# Side-chain chemistry of a nanobody against a bacterial helix-turn-helix protein

This site poses a problem of mixed chemistry. Its helices and an adjoining loop present aromatic and aliphatic side chains among acidic, basic and neutral polar ones, so a binder must cover nonpolar surface while accommodating the charges beside it. The target is a bacterial helix-turn-helix protein, and the binder is a 115-residue nanobody (VHH). All structures and binding effects described here come from computation, not measurement.

Target sequence: MPSTNANKIERSELFNTLFSEAEERNEFHAAGVKIEIAEQIFRMMEKRNMTQADLARKLGKNRAYVSKILKGNTNFTIETLVLIARSLEAEWDFQLVTSC

Starting nanobody: QVQLVESGGALVQPGGSLRLSCAASGFTSDDYLMRWYRQAPGKEREWVAGMYVPNGLTSYEDSVKGRFTISRDDARNTVYLQMNSLKPEDTAVYYCNVDSDDDYWGQGTQVTVSS

The predicted pose of the binder on its target:
């Protein structure tokens, strides 16, 4: 009887559904972090009285690159985050905290 | 051609309020950063507030935070600076600046806070 195969197929489909829902939650949280990073970059840039062109020059990039950063959709490498902070005469302070 | 026109500057008493406007025209997109600067007599021009127009991120100079609010209307071609609890040290010519493909500046509007 293929009831074992039907159960295996049904469990595999449930797993794929749960995995897809977990991926969507992760993407939602990642989007929040990207926006927070963009907001902090923007605020530091303004505090330093820098134009988009000024920051672009310090990064060795063009103004469009800085505009992309400020849109809040960029998934940065750690090296890029460090370069941005140094260009702003700043440092990132990362802390892992307990979820509420 | 991008053009910026500030308005709303006036003489007000300390503690008063003003709303400045910056009307922008000639843009082909709304992908720009709008700023307010001010320059008091004998001083260098200083940044006051900024907005990244596409997503509405805002930032303020420390001395105006909580008193000034930058905002944009739904048409997205006019940015405002609401100035509350005005102090004599807020007296300056206020300039609108757009940071996009190039830098654009308005001609300024005079704000005077005096008894």
């Amino acid at each position: 009887m293929p009831s074992t195969n039907a159960n295996k197929i049904e469990r595999s489909e449930l797993f794929n559904t749960l995995f897809s829902e977990a991926e969507e939650r992760n993407e939602f949280h990642a989007a929040g972090v990207k926006i927070e990073i963009a907001e902090q970059i923007f605020r530091m840039m303004e505090k330093r009285n820098m134009t988009q062109a000024d920051l672009a020059r310090k990064l060795g990039k063009n103004r469009a690159y800085v505009s992309k950063i400020l849109k809040g959709n960029t998934n940065f490498t750690i090296e890029t985050l460090v370069l941005i902070a140094r260009s702003l005469e700043a440092e990132w302070d990362f802390q892992l905290v307990t979820s509420c | 051609q991008v053009q910026l026109v500030e308005s709303g500057g006036a003489l007000v008493q300390p503690g008063g309020s003003l709303r400045l406007s910056c009307a922008a025209s000639g843009f082909t997109s709304d992908d720009y950063l709008m700023r307010w600067y001010r320059q008091a007599p004998g001083k260098e021009r200083e940044w006051v507030a900024g907005m990244y127009v596409p997503n509405g991120l805002t930032s303020y100079e420390d001395s105006v935070k909580g008193r000034f609010t930058i905002s944009r209307d739904d048409a997205r071609n006019t940015v405002y600076l609401q100035m509350n609890s005005l102090k004599p040290e807020d007296t300056a010519v206020y300039y609108c600046n757009v940071d996009s493909d190039d830098d654009y500046w308005g001609q300024g509007t005079q704000v005077t806070v005096s008894s």

Residues are numbered sequentially along each chain, without an antibody numbering scheme. Every edit is in the nanobody, and each variant is built on and compared with the reference, the best design up to that point. The starting nanobody, which is the first reference, meets the target through all three CDR loops and framework residues Tyr37 and Trp47.

## CDR2 and the helical face

Tyr52→Asp/Leu57→Phe is computed to be unfavorable. In the reference, CDR2 residue Tyr52 lies against target Phe42, Leu70 and Lys71 and hydrogen-bonds to target Ser67, while binder Leu57 covers target Ala38, Glu39 and Phe42. The variant cannot be placed reliably, and this comparison alone does not separate the two edits.

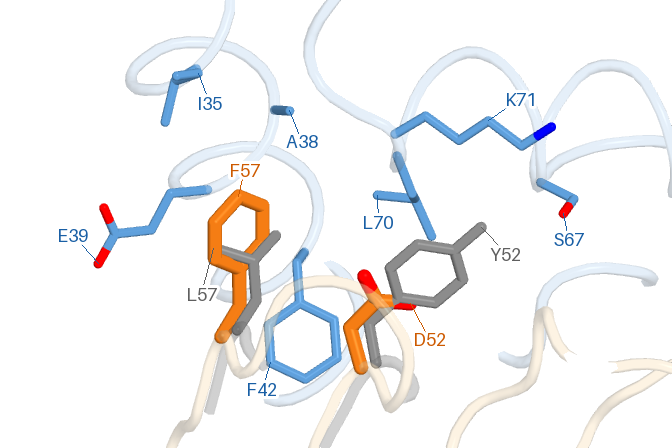
Tyr52→Asp/Leu57→Phe near target Phe42 and Leu70, with old side chains gray, new ones orange and target residues blue. Throughout, dashed lines are the polar contacts of just the one model drawn; the description keeps to bonds found in a majority of the models.

Tyr52→Thr is predicted to be neutral, and the reference stays. Threonine keeps contact with target Phe42 but gives up Ser67, Leu70 and Lys71. The contacts do not explain why this costs so little, though the result suggests that tyrosine's hydrogen bonds are dispensable.

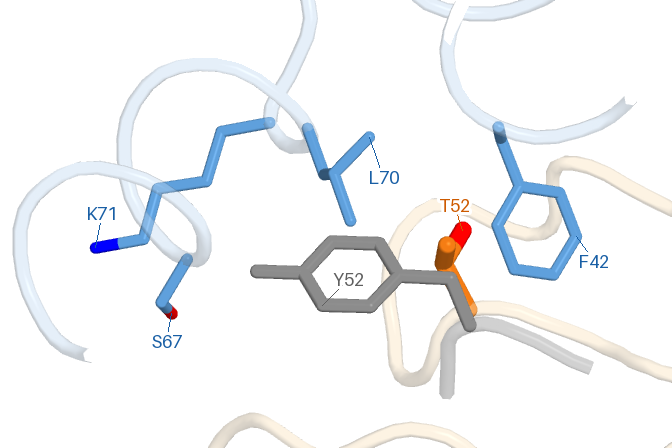
Tyr52→Thr with target Phe42, Ser67, Leu70 and Lys71.

## CDR1 and the surroundings of target Glu46

With Leu33→Trp, computed binding goes down sharply. The CDR1 leucine fits against target Phe42, Glu46 and Gln52, whereas the variant has no dependable docked structure. The indole ring is probably too large for this space.

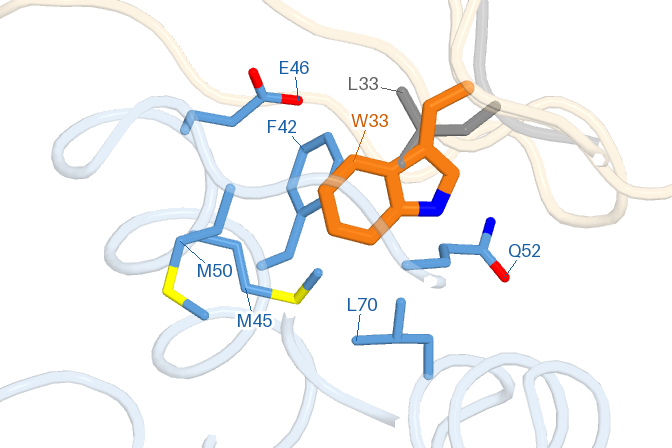
Leu33→Trp among target Phe42, Glu46 and Gln52.

Arg35→Tyr/Ser59→Met is predicted to be strongly deleterious. Binder Arg35 forms a salt bridge with target Glu46 and a hydrogen bond to the backbone of target Met50, and Ser59 in CDR2 sits against target Phe42, Arg43 and Glu46. The variant's placement is uncertain; either lost charge pairing or added bulk could be responsible.

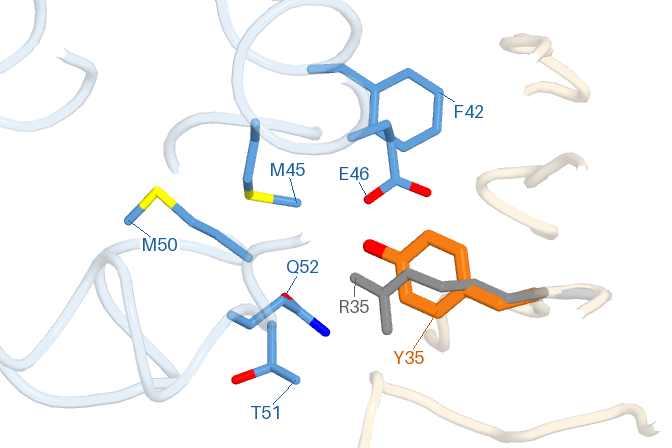
Arg35→Tyr, overlaid on the reference pose, near target Glu46 and Met50.

Computed binding falls steeply with Asp31→Ser/Arg35→Glu, and no trustworthy complex emerges. Binder Asp31 ordinarily hydrogen-bonds to target Ser67 and pairs with target Lys71. Together the edits remove the charge partners of Lys71 and Glu46 and would set an acid beside the latter, a plausible source of repulsion.

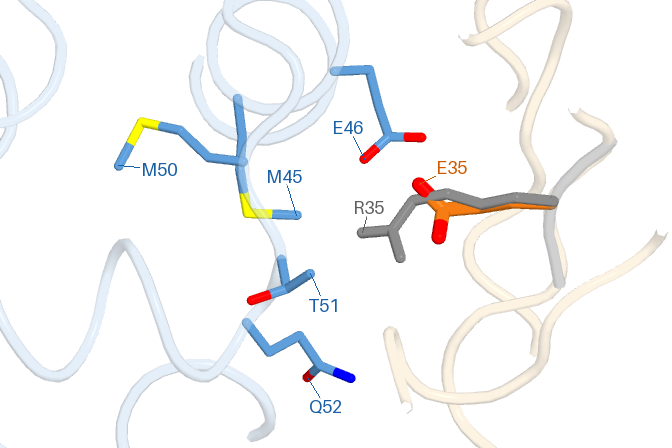
Arg35→Glu, overlaid on the reference pose, near target Glu46 and Met50.

## CDR2 and neighboring loop positions

Ser59→Tyr/Asp103→Trp is computed to be highly unfavorable. Binder Asp103, in CDR3, only grazes target Thr51, while Ser59 lies directly against a target helix. Crowding at 59 is a reasonable suspicion, but the binding mode is unresolved and both edits add large rings.

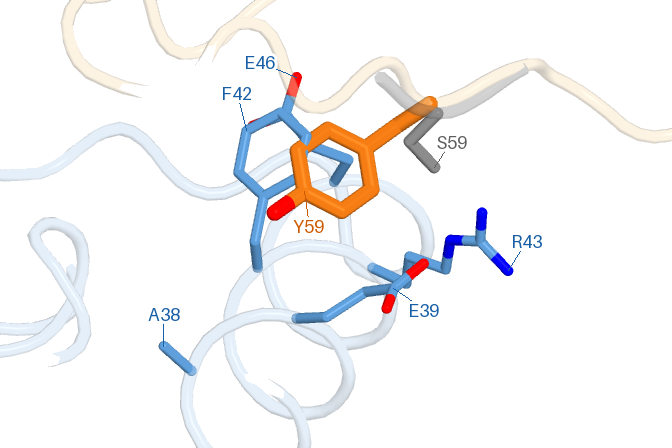
Ser59→Tyr, overlaid on the reference pose, beside target Phe42, Arg43 and Glu46.

For Leu57→Lys, the predicted effect is severely deleterious, with no well-defined complex. Although target Glu39 offers a potential charge partner, the leucine also covers target Ala38 and Phe42. This patch appears to need nonpolar cover more than an opposite charge.

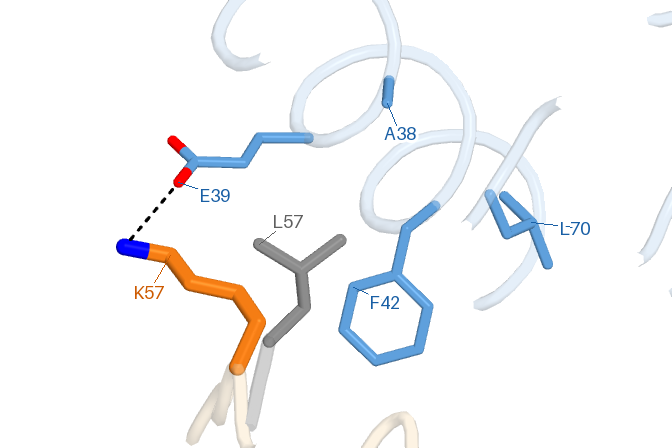
Leu57→Lys near target Ala38, Glu39 and Phe42.

Tyr52→Glu sends computed binding far down and leaves the nanobody's position in doubt. Target Lys71 is close, but so are the hydrophobic Phe42 and Leu70. Because the smaller, uncharged threonine is tolerated, burying a carboxylate is a likelier problem than losing the ring.

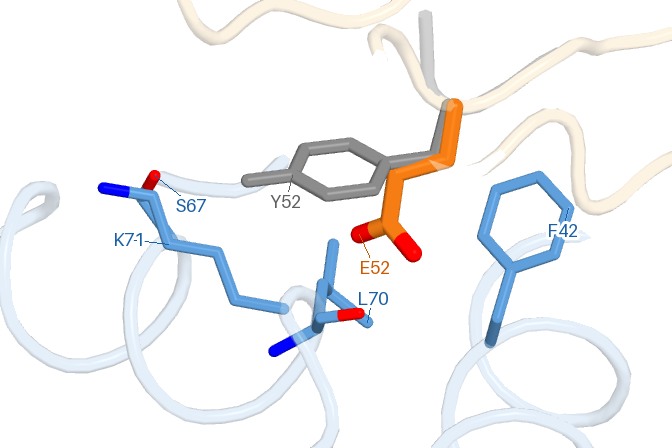
Tyr52→Glu, overlaid on the reference pose, near target Phe42, Leu70 and Lys71.

Gly50→Ile is computed to be very unfavorable. This CDR2 glycine makes only marginal contact with target Phe42 and Glu46, and the variant yields no credible arrangement of the two proteins. The apparent gap may have no room for a branched side chain.

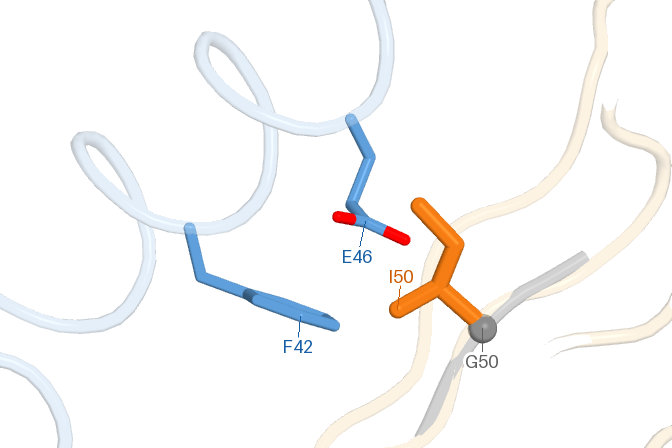
Gly50→Ile, overlaid on the reference pose, facing target Phe42 and Glu46.

A large drop in computed binding follows Tyr52→Pro/Asp101→Glu. Proline removes the ring that lies on target Phe42 and Leu70 and may distort CDR2, while binder Asp101 in CDR3 merely brushes target Arg63. Without a reliable model of the complex, neither edit can be singled out.

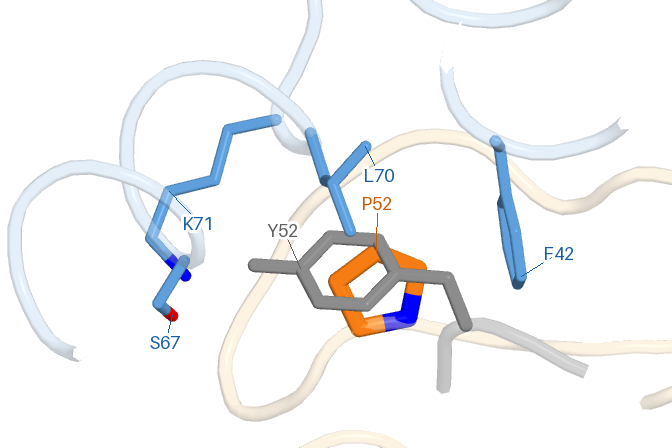
Tyr52→Pro with target Phe42, Ser67, Leu70 and Lys71.

Asp31→Glu/Ser59→Gln is predicted to be strongly deleterious, again without a clear binding mode. Glutamate preserves the charge that pairs with target Lys71 but changes its reach, and glutamine needs more room than serine beside target Phe42 and Arg43. Suitable polarity may not compensate for unsuitable length.

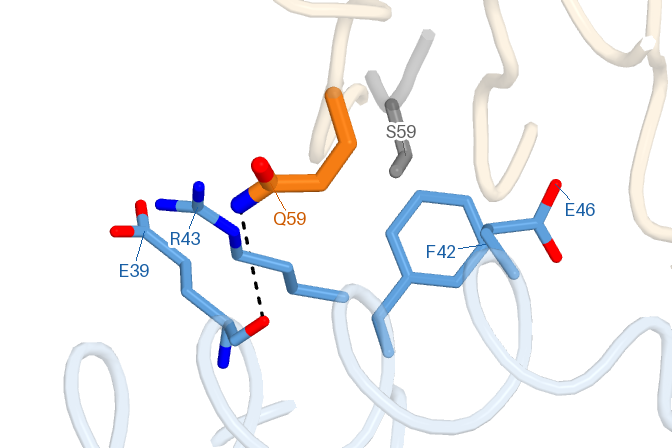
Ser59→Gln beside target Phe42, Arg43 and Glu46.

With Ser59→Met/Asp99→Asn, computed binding goes down heavily and docking is ambiguous. Binder Asp99 in CDR3 rests on target Thr51 and Gln52, hydrogen-bonds with Gln52 and forms a salt bridge with target Arg63. Asparagine cannot supply that charge, but the longer side chain at 59 is an equally possible cause.

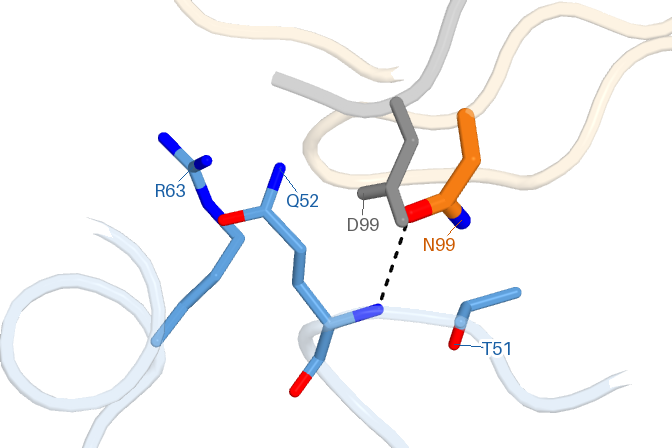
Asp99→Asn with target Thr51, Gln52 and Arg63.

## The surface around target Phe42

Leu57→Phe is predicted to be strongly beneficial and becomes the reference. Phenylalanine retains the contacts with target Ala38, Glu39 and Phe42 and extends to target Ile35, probably burying more nonpolar surface. This points to Asp52 as the liability in the first variant, consistent with the result for glutamate there.

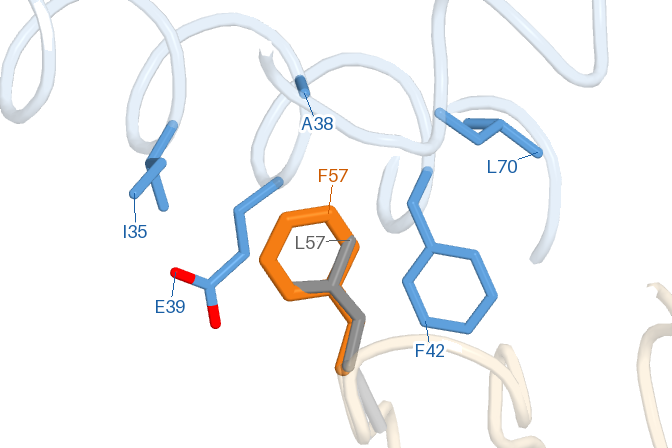
Leu57→Phe against target Ile35, Ala38, Glu39 and Phe42.

Computed binding goes up with Tyr52→Phe/Asp103→Asn, and both edits are carried forward. Binder Phe52 lies against target Phe42, Ser67, Leu70 and Lys71 without tyrosine's hydrogen bonds, and Asn103 remains peripheral to target Thr51. Binder Asp31 also loses hydrogen bonds to target Arg63 and Ser67. A less polar ring may suit this surface, although the edits are not tested separately.

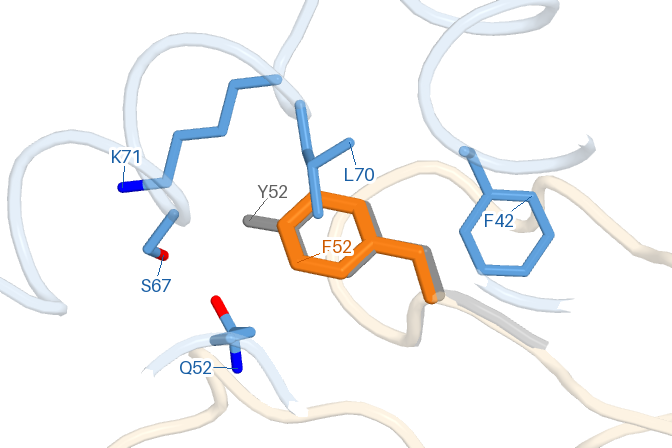
Tyr52→Phe with target Phe42, Ser67, Leu70 and Lys71.

Phe57→Leu is computed to be unfavorable, so phenylalanine stays. Contact with target Ile35 disappears, while binder Asp31 recovers its hydrogen bond to target Ser67. The ring's wider coverage seems to be worth more than that bond.

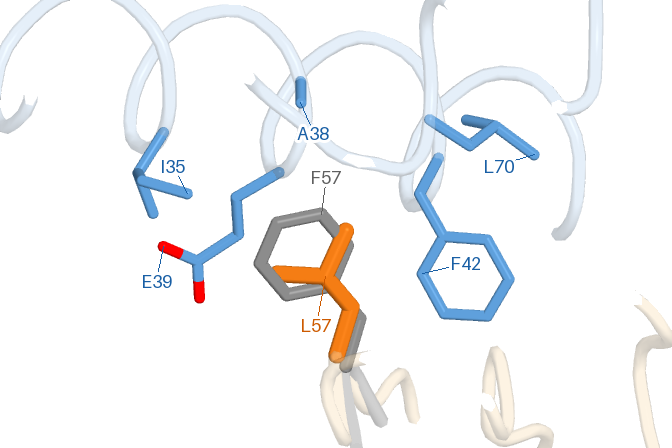
Phe57→Leu near target Ile35, Ala38, Glu39 and Phe42.

## CDR1 and CDR2 along the target helices

Asp31→Leu lowers computed binding. Leucine touches target Ser67 and Lys71 but cannot form the salt bridge to the lysine, and binder Phe52 loses contact with Ser67. At this polar edge, charge pairing appears more useful than nonpolar contact.

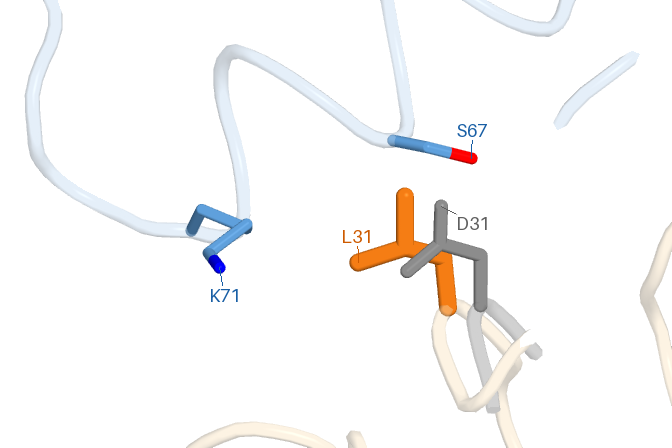
Asp31→Leu beside target Ser67 and Lys71.

Phe52→Leu/Phe57→Asp is predicted to be highly deleterious, and the complex becomes indeterminate. Both binder rings on target Phe42 are removed, and a carboxylate would face target Ala38 and the like-charged Glu39. Asp57 is the stronger suspect, given the result for lysine there, but Leu52 is not examined alone.

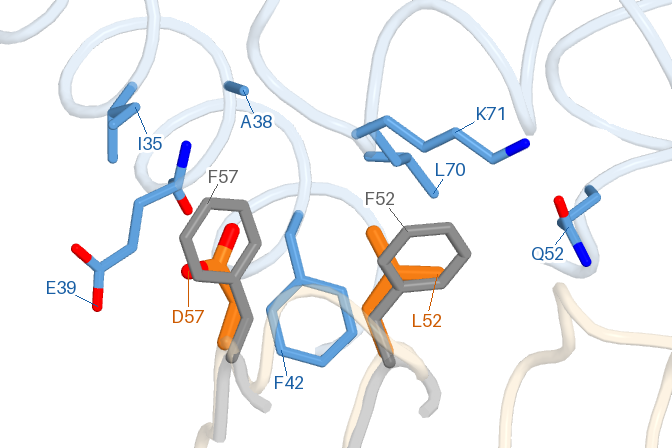
Phe52→Leu/Phe57→Asp, overlaid on the reference pose, near target Glu39, Phe42 and Leu70.

Gly50→Ser/Ser59→Thr is computed to be very unfavorable. Binder Ser50 gains contact with target Phe42 and Glu46, including a hydrogen bond to Glu46, but Thr59 holds no consistent contact. Hydrogen bonds are also lost from binder Arg35 to the target Met50 backbone, from binder Tyr37 to target Asn49, and from binder Trp47 to target Glu46. Even small additions here seem to disturb the surrounding network.

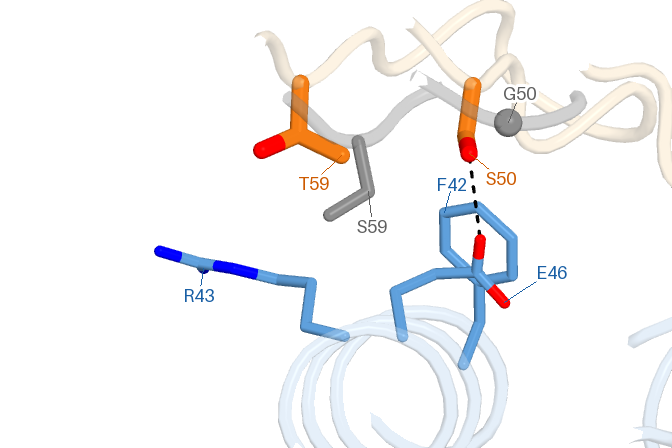
Gly50→Ser/Ser59→Thr facing target Phe42, Arg43 and Glu46.

With Tyr32→Thr/Leu33→Ile, computed binding goes up, and the variant becomes the reference. The edited CDR1 residues keep their partners: Thr32 skims target Gln52, and Ile33 meets target Phe42 and Gln52. Neighboring Asp31, however, gains backbone hydrogen bonds to target Gln52 and Arg63 and a hydrogen bond to target Ser67. The pair may seat the loop better, though neither edit can be credited individually.

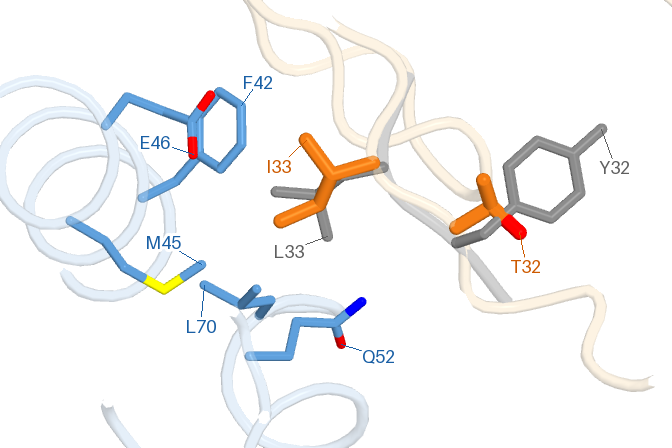
Tyr32→Thr/Leu33→Ile near target Phe42, Glu46 and Gln52.

## The interface as a whole

The best design carries Tyr32→Thr/Leu33→Ile/Tyr52→Phe/Leu57→Phe/Asp103→Asn. Its computed binding is far above that of the starting nanobody, and its interface is modelled with confidence.

Final nanobody: QVQLVESGGALVQPGGSLRLSCAASGFTSDDTIMRWYRQAPGKEREWVAGMFVPNGFTSYEDSVKGRFTISRDDARNTVYLQMNSLKPEDTAVYYCNVDSDDNYWGQGTQVTVSS

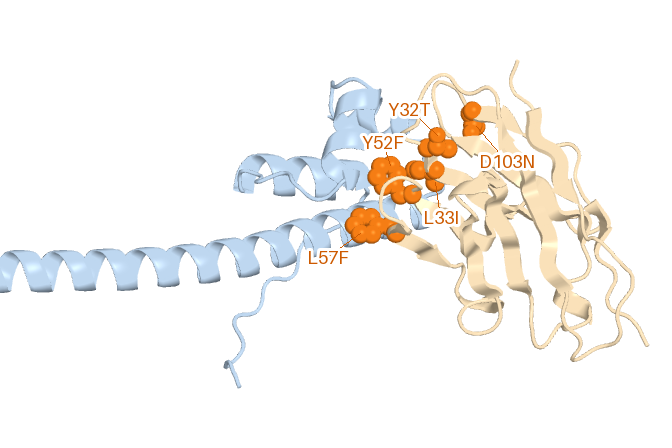
The final complex, with the target pale blue, the nanobody pale orange and side chains that differ from the start as orange spheres.

The predictions favor nonpolar cover around target Phe42. The clearest preference is for phenylalanine at binder position 57, where it reaches target Ile35. Position 52 accepts an uncharged residue such as phenylalanine, tyrosine or threonine, and position 33 suits leucine or isoleucine.

Around this core, the favored design keeps complementary polar groups: binder Asp31 for target Ser67 and Lys71, Arg35 and Trp47 for target Glu46, and Tyr37 for target Asn49. Binder Asp99 and Ser100 hydrogen-bond to target Gln52 and Arg63, respectively.

The predictions argue against charge at binder position 57, acids at 52, tryptophan at 33 and a nonpolar replacement for Asp31. They also favor keeping Arg35 and the small Gly50 and Ser59, although edits at 35 and 59 are seen only in combination with others.